How can a nanobody grip a surface where leucine, valine and phenylalanine side chains lie among charged residues that are costly to strip of water? That was the problem posed by a patch of helices and loops on the UPF0235 protein F2811_03260, from Actinomycetota. Every structure and change in binding described here was computed, and none was measured.

Target sequence: MAEALIPVRLGPRSSSERVGEVREGRLVVKVSAPPVDGQANAALCVLLAKRLGVPKSRVSVRRGERSRDKLVAVDGLEQSVADFTLGFG

Starting nanobody: EVQLVESGGGVVQPGGSLRLSCAASGFSISNFILYWYRQAAGIERELIASITINGITQYVDSVKGRFTISRDNSENTMYLQMNSLRAEDTGLYYCAARGFSEAHPTGLHHYWGQGTLVTVSS

Backbone model:
């Protein structure tokens, strides 16, 4: 099964939520949720799932669970398709 | 039962325009990200344009400013407007859809069309 790995820079406590542009090799994502008890991570996964057209259950934080710099995994999506859709290049 | 059908391909002179359509049946495109690919002879199929569920578009550099992807969810159809066509745009053009369908609650779906031929020649 294909799996895409997406490097993310997460900005919690934002006044608006959005999947932004790629900066310095990371997709910038803003969420309003605080970085407490996985709330920001859950919001990130919801936003990415919506942007990529996949069920939320296929999106998880693989690395950097307690860091603003994260690696997010998307099960069942080819890396090249994810990269294109999100603007990595 | 599920189909994506491309149309609108043909022979056109350099500098000309074509509008490709991708009509879906057996599912609604409203929850799908839509893509155009092209394949020239002897080359791997290339992803050239995408449009998200909420209308965010991406293009490869070689078609930026010349091609426009769009979607009409009410007609269950996606389009590719191709302007300022060049010889290197010649190839088979495929539409694809990726997303979630209520009819198949277990998973992500990836559907492909059969392709429509675009030939740019003088």
């Amino acid at each position: 099964m294909a799996e895409a790995l997406i490097p993310v820079r997460l900005g919690p406590r934002s006044s608006s939520e959005r999947v932004g542009e790629v900066r310095e090799g990371r997709l910038v994502v803003k969420v309003s949720a605080p970085p407490v008890d996985g709330q920001a991570n859950a919001a990130l996964c919801v936003l990415l799932a919506k942007r990529l057209g996949v069920p939320k259950s296929r999106v998880s934080v693989r690395r950097g669970e307690r860091s603003r710099d994260k690696l997010v995994a998307v099960d069942g999506l080819e890396q090249s398709v994810a990269d294109f859709t999100l603007g990595f290049g | 039962e599920v189909q994506l059908v491309e149309s609108g391909g043909g022979v056109v002179q350099p500098g000309g325009s074509l509008r490709l359509s991708c009509a879906a049946s057996g599912f609604s495109i409203s929850n799908f990200i839509l893509y155009w690919y092209r394949q020239a002879a002897g080359i791997e199929r290339e992803l050239i344009a995408s449009i998200t569920i909420n209308g965010i578009t991406q293009y490869v550099d070689s078609v930026k400013g010349r091609f426009t992807i769009s979607r009409d969810n009410s007609e269950n159809t996606m389009y590719l407007q191709m302007n300022s066509l060049r010889a290197e745009d010649t190839g088979l053009y495929y539409c694809a859809a990726r997303g979630f369908s209520e009819a198949h609650p277990t998973g992500l779906h990836h559907y492909w069309g059969q392709g429509t031929l675009v030939t740019v020649s003088s």

In the starting model, I33 of the binder's CDR1 lay against target L52 and G53, while Y35 rested on target V81 and hydrogen-bonded to T85. Framework L47 joined S50 and Q58 of CDR2 around target F84, and binder T52 and I56 leaned on target R51. In CDR3, R98, F100 and L108 met target L77, P55 and V54, respectively.

Taken alone, R98->L in CDR3 was predicted to tighten binding relative to the starting design. Leucine gave up the arginine's salt bridge to target E78 but stayed against L77, and binder L108 gained contact with target G76. A nonpolar neighbour probably suited L77 better than a charged one. This mutant became the running best.

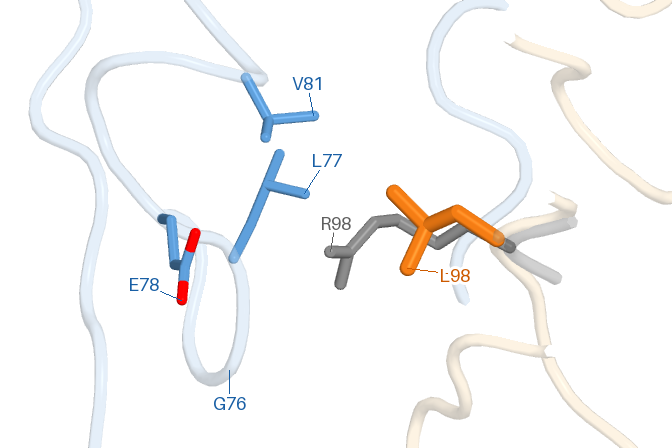
R98->L beside target G76, L77, E78 and V81, with the old side chain gray, the new one orange and target residues blue. Dashes in these pictures mark polar contacts in a single prediction; the text follows the consensus of the predictions, so the two can differ.

The mutant with I33->V in CDR1 and F100->T in CDR3, set against the running best, was a far stronger predicted binder. Valine kept target L52 but lost the T85 contact that isoleucine had by then, and threonine replaced phenylalanine against target P55. Binder L108 gained target P55 and R58, while binder I56 and Q58 lost target R51 and G87, respectively. Smaller side chains may have let CDR3 settle closer, though neither substitution could be credited separately. Both were carried forward.

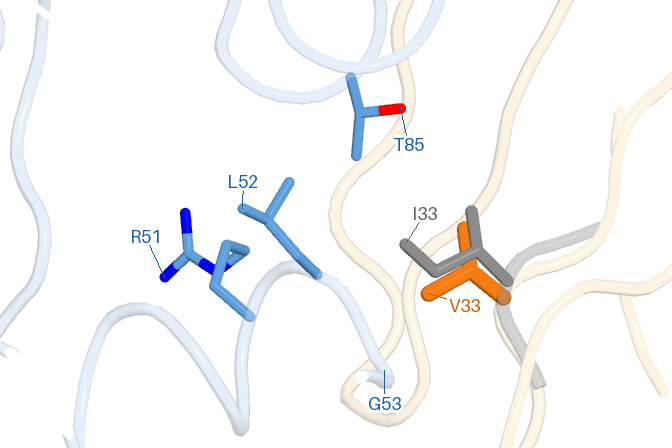
I33->V with target R51, L52, G53 and T85.

With L98->M, the binder's predicted affinity held steady. Methionine lay against target L77 as leucine had, although binder L108 lost target G76. The two similarly sized nonpolar side chains seemed interchangeable here, and leucine stayed.

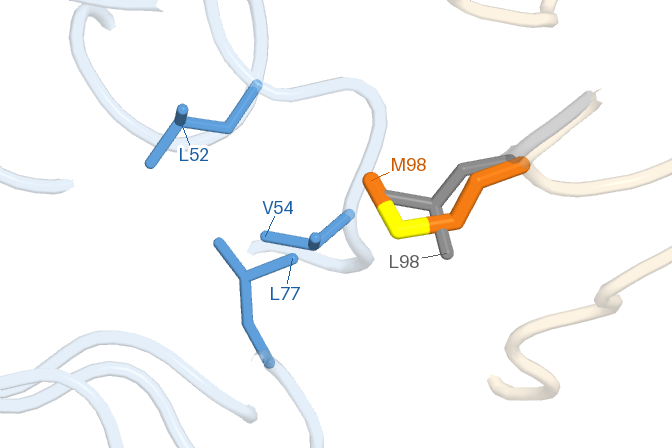
L98->M with target L52, V54 and L77.

Taken together, L108->F and H110->R in CDR3 gave a mutant expected to bind about as tightly as the running best. Phenylalanine covered the same target residues as leucine: V54, P55, R58 and G76. Where histidine had grazed target G76, arginine formed a salt bridge with E78, but binder L98 came away from target L77. Gain and loss may have cancelled, and neither substitution was kept.

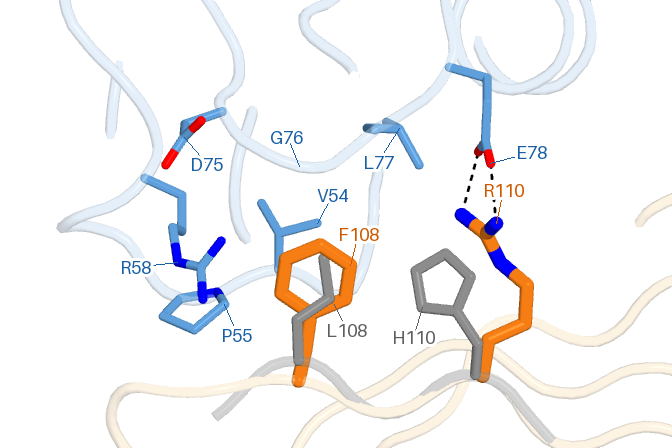
L108->F and H110->R with target V54, P55, R58, G76, L77 and E78.

Compared with the running best, the mutant carrying Y35->L and L108->I was a weaker binder in the model. Isoleucine preserved the contacts of binder position 108. Leucine at 35, however, lost the tyrosine's hold on target V81 and, lacking a hydroxyl, only brushed T85. The contacts cast suspicion on position 35, though this pair could not establish the cause.

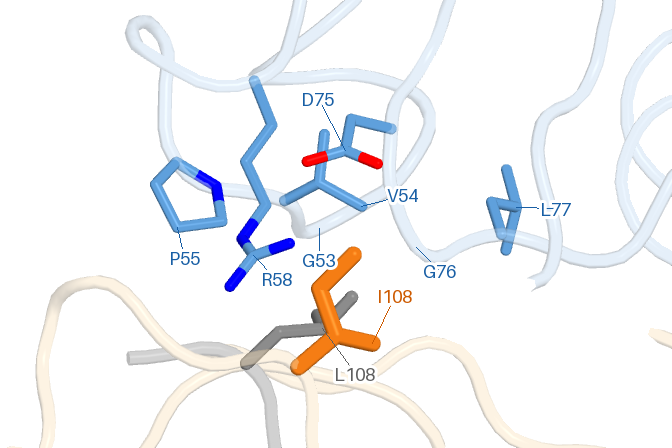
L108->I with target V54, P55, R58 and G76.

When the binder was modified through Q58->R and T100->F, its computed affinity fell. In CDR2, glutamine had lain against target F84 and T85; arginine kept F84, traded T85 for G87 and formed a salt bridge with E21. The restored phenylalanine spread from target P55 onto V54 and R58. These richer contacts did not explain the decline, and both substitutions were dropped.

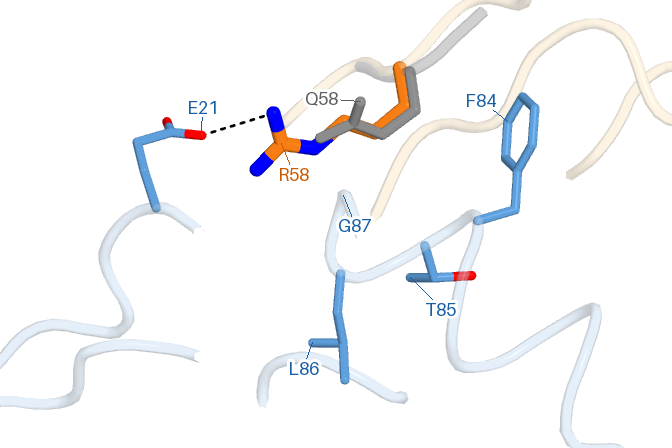
Binder Q58->R with target E21, F84, T85 and G87.

On its own, L108->F was predicted to leave binding about as tight as in the running best. The ring again took over leucine's contacts with target V54, P55, R58 and G76. This patch apparently had room for a larger hydrophobic group without rewarding it, so leucine remained.

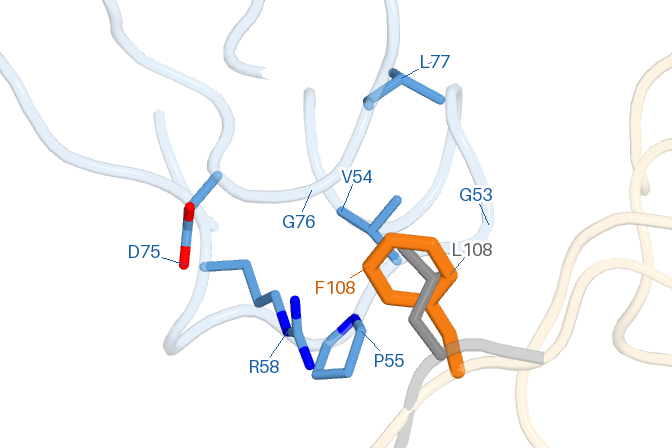
L108->F with target V54, P55, R58 and G76.

The P105->K mutant, set against the running best, was modelled as an equivalent binder. Proline and lysine alike only skimmed target P55, and elsewhere binder I56 regained target R51. This CDR3 position seemed peripheral enough to accept a charge. The substitution was not retained.

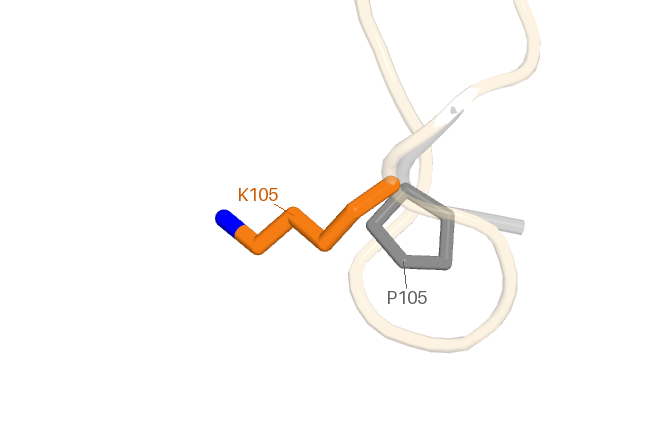
P105->K, with no target residue near enough to be drawn.

Through L98->D and L108->F, the binder's predicted affinity fell steeply. Aspartate made only glancing contact with target G53, L77 and V81, and binder Y35 lost its hydrogen bond to target T85. Binder F108 added target L77 and binder H110 hydrogen-bonded to the target's G76 backbone, without making up the loss. Since L108->F alone had been neutral, the likely cause was a carboxylate placed among nonpolar groups.

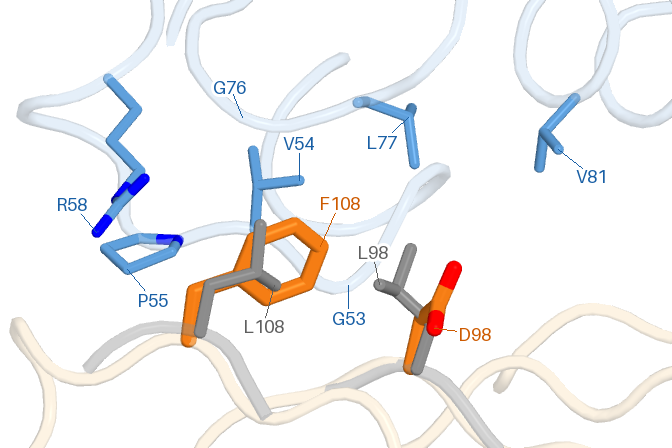
L98->D and L108->F with target G53, V54, P55, R58, G76, L77 and V81.

Taken alone, Y35->L gave a mutant expected to bind far less tightly than the running best. Both the packing against target V81 and the hydrogen bond to T85 disappeared, suggesting that the tyrosine's ring and hydroxyl served as an anchor. The penalty had been smaller alongside L108->I, a difference the contacts did not account for.

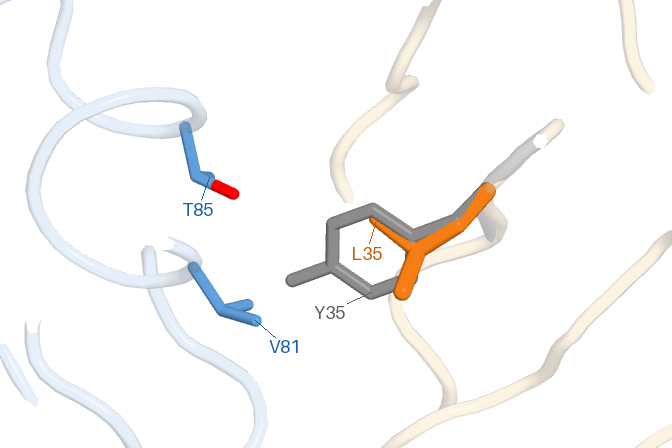
Y35->L with target V81 and T85.

Next to the running best, the G99->T mutant was a weaker predicted binder. This CDR3 glycine had lightly touched target G53, whereas threonine found no lasting partner, and binder L108 shifted from target P55 to L77. Glycine allows backbone shapes that other residues resist, so a side chain here may have distorted the loop.

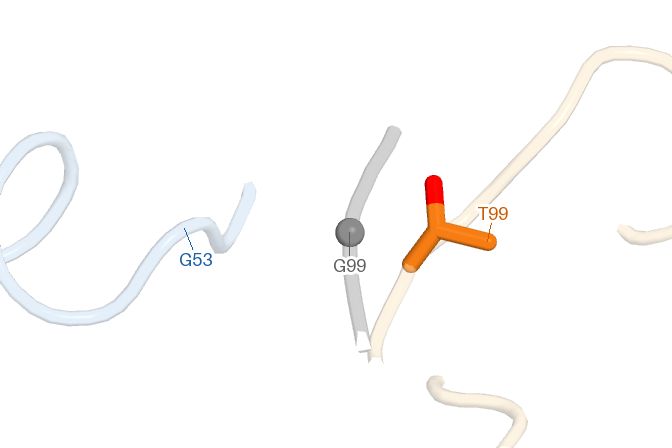
G99->T with target G53.

With the substitutions Q58->V and L98->M, computed affinity dropped sharply. Valine still met target F84 but lacked glutamine's contact with T85, while methionine kept target L77. Because L98->M alone had changed little, Q58->V was the probable cause, perhaps because a short, branched side chain could not span the same stretch of helix.

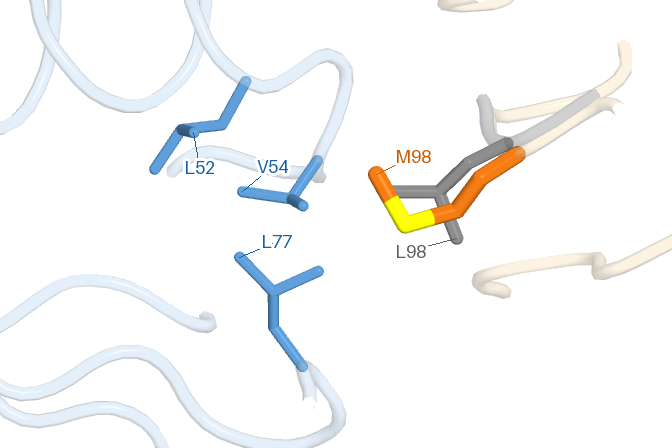
L98->M with target L52, V54 and L77.

As a pair, V33->A and L98->Y were predicted to make binding much weaker than in the running best. Alanine scarcely reached target L52, where valine had packed, and tyrosine extended from target L77 to V81. Binder I53 and I56 picked up target G53 and R51, respectively, while binder L108 lost target P55. A gap at binder position 33, crowding at 98, or both could have been responsible.

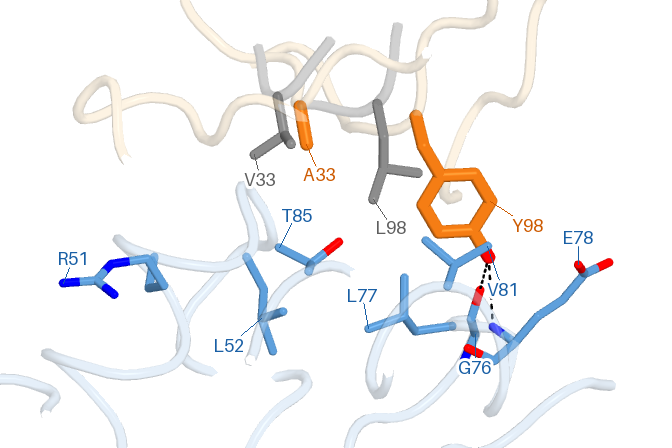
V33->A and L98->Y with target R51, L52, L77, V81 and T85.

The T100->A mutant, compared with the running best, was an equivalent binder by prediction. Alanine still sat against target P55, although binder L108 lost its own contact with that proline. Threonine's hydroxyl therefore seemed dispensable, with a small side chain sufficient. T100 stayed in place.

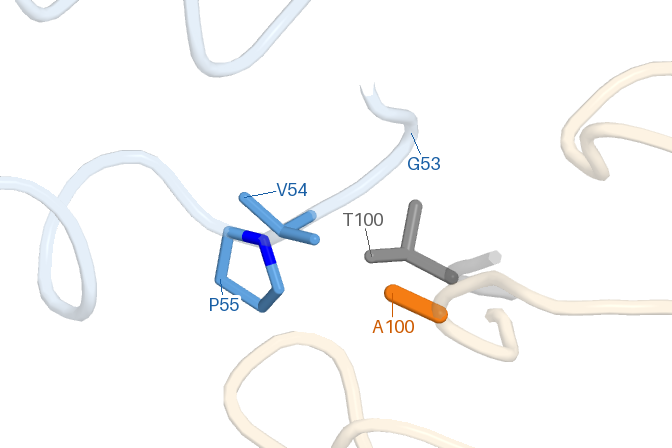
T100->A with target G53, V54 and P55.

When Y35->I and G99->Q were introduced, modelled affinity fell a long way. Isoleucine only grazed target V81 and could not hydrogen-bond to T85, and glutamine lost glycine's light touch on target G53. Binder L108 left target P55 for L77 and formed a backbone hydrogen bond with G76. Both positions had already proved sensitive, so the loss could not be assigned to either.

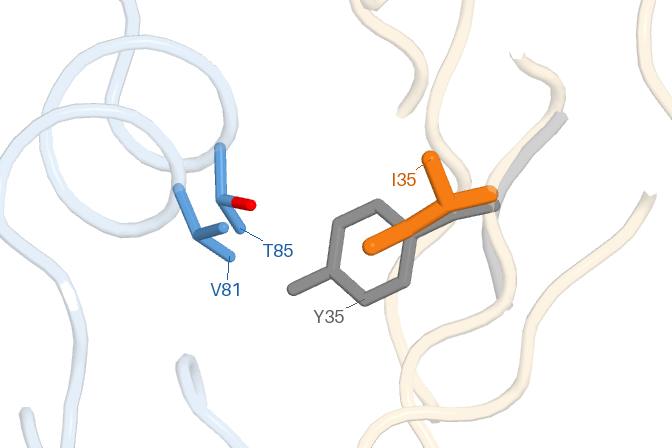
Y35->I with target V81 and T85.

By itself, N54->D in CDR2 gave a mutant expected to bind more tightly than the running best. Asparagine had merely brushed target R51, whereas aspartate formed a salt bridge with it. The two side chains are almost the same shape, so the gain probably came from adding a complementary charge without disturbing the packing. This mutant became the running best.

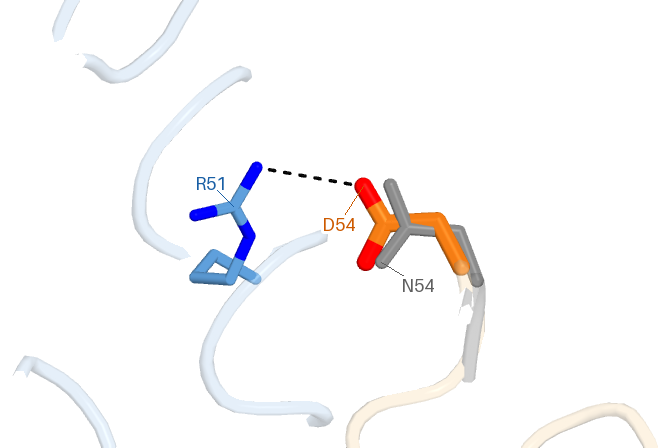
N54->D with target R51.

Set against that running best, the T106->N mutant was a comparable predicted binder. Threonine in CDR3 had made faint contact with target P55 and R58, and asparagine added an equally faint one with S57. Neither polar side chain appeared to contribute much, and threonine was retained.

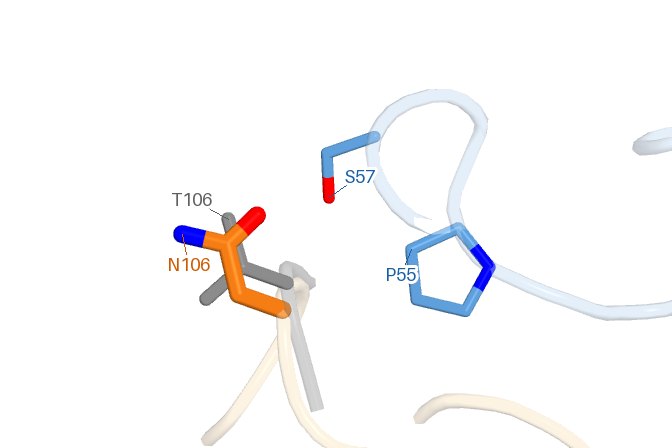
T106->N with target P55 and S57.

Through D54->Y and T106->I, the binder's computed affinity fell greatly. Tyrosine forfeited the salt bridge with target R51 and only skimmed K50, while isoleucine brushed target M1 and R58 in place of P55 and R58. Binder T100 and L108 both lost target P55, with L108 gaining L77. The missing charge pair was a plausible cause, but so was the change in CDR3. Neither substitution was kept.

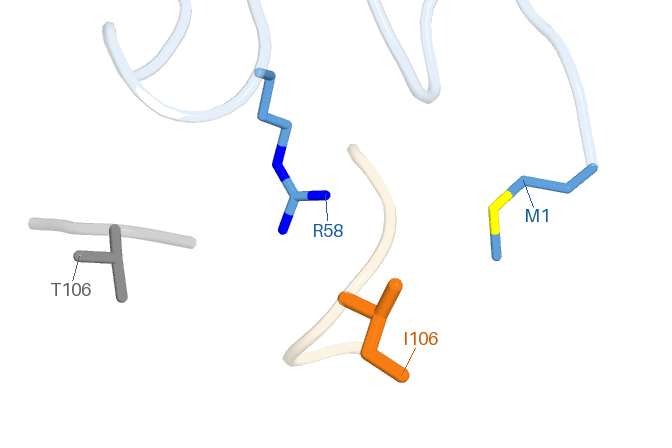
T106->I with target M1 and R58, the old binder laid onto the new pose.

The best design overall carried I33->V, N54->D, R98->L and F100->T. It was predicted to bind far more strongly than the start, and its interface was modelled with confidence.

Final nanobody: EVQLVESGGGVVQPGGSLRLSCAASGFSISNFVLYWYRQAAGIERELIASITIDGITQYVDSVKGRFTISRDNSENTMYLQMNSLRAEDTGLYYCAALGTSEAHPTGLHHYWGQGTLVTVSS

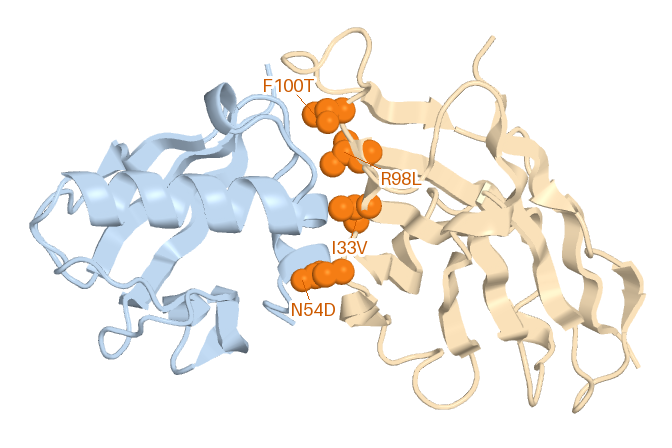
The whole final complex, with the target pale blue, the binder pale orange and side chains that differ from the start as orange spheres.

The predictions favored a mostly nonpolar interface with a few well-placed polar groups. Along the target's helices, they favored tyrosine at binder position 35, lying on target V81 and hydrogen-bonding to T85, and aspartate at binder 54, paired with target R51. Binder Q58 was best left beside L47 and S50 against target F84, and valine at binder 33 suited target L52, although positions 33 and 58 were only varied alongside others.

In CDR3, the predictions favored a medium-sized nonpolar residue, leucine or methionine, at 98 against target L77, glycine at 99, and threonine or alanine at 100 against target P55. Either leucine or phenylalanine at binder 108 could cover target V54, P55, R58 and G76, and peripheral binder positions 105 and 106 each tolerated a polar replacement. The changes to avoid were a charge at binder 98, an aliphatic residue at 35 and a side chain at 99, and probably also the loss of the acid at 54. Added bulk or an extra salt bridge did not in itself improve predicted binding: the charge pair that helped was the one that left the surrounding packing intact.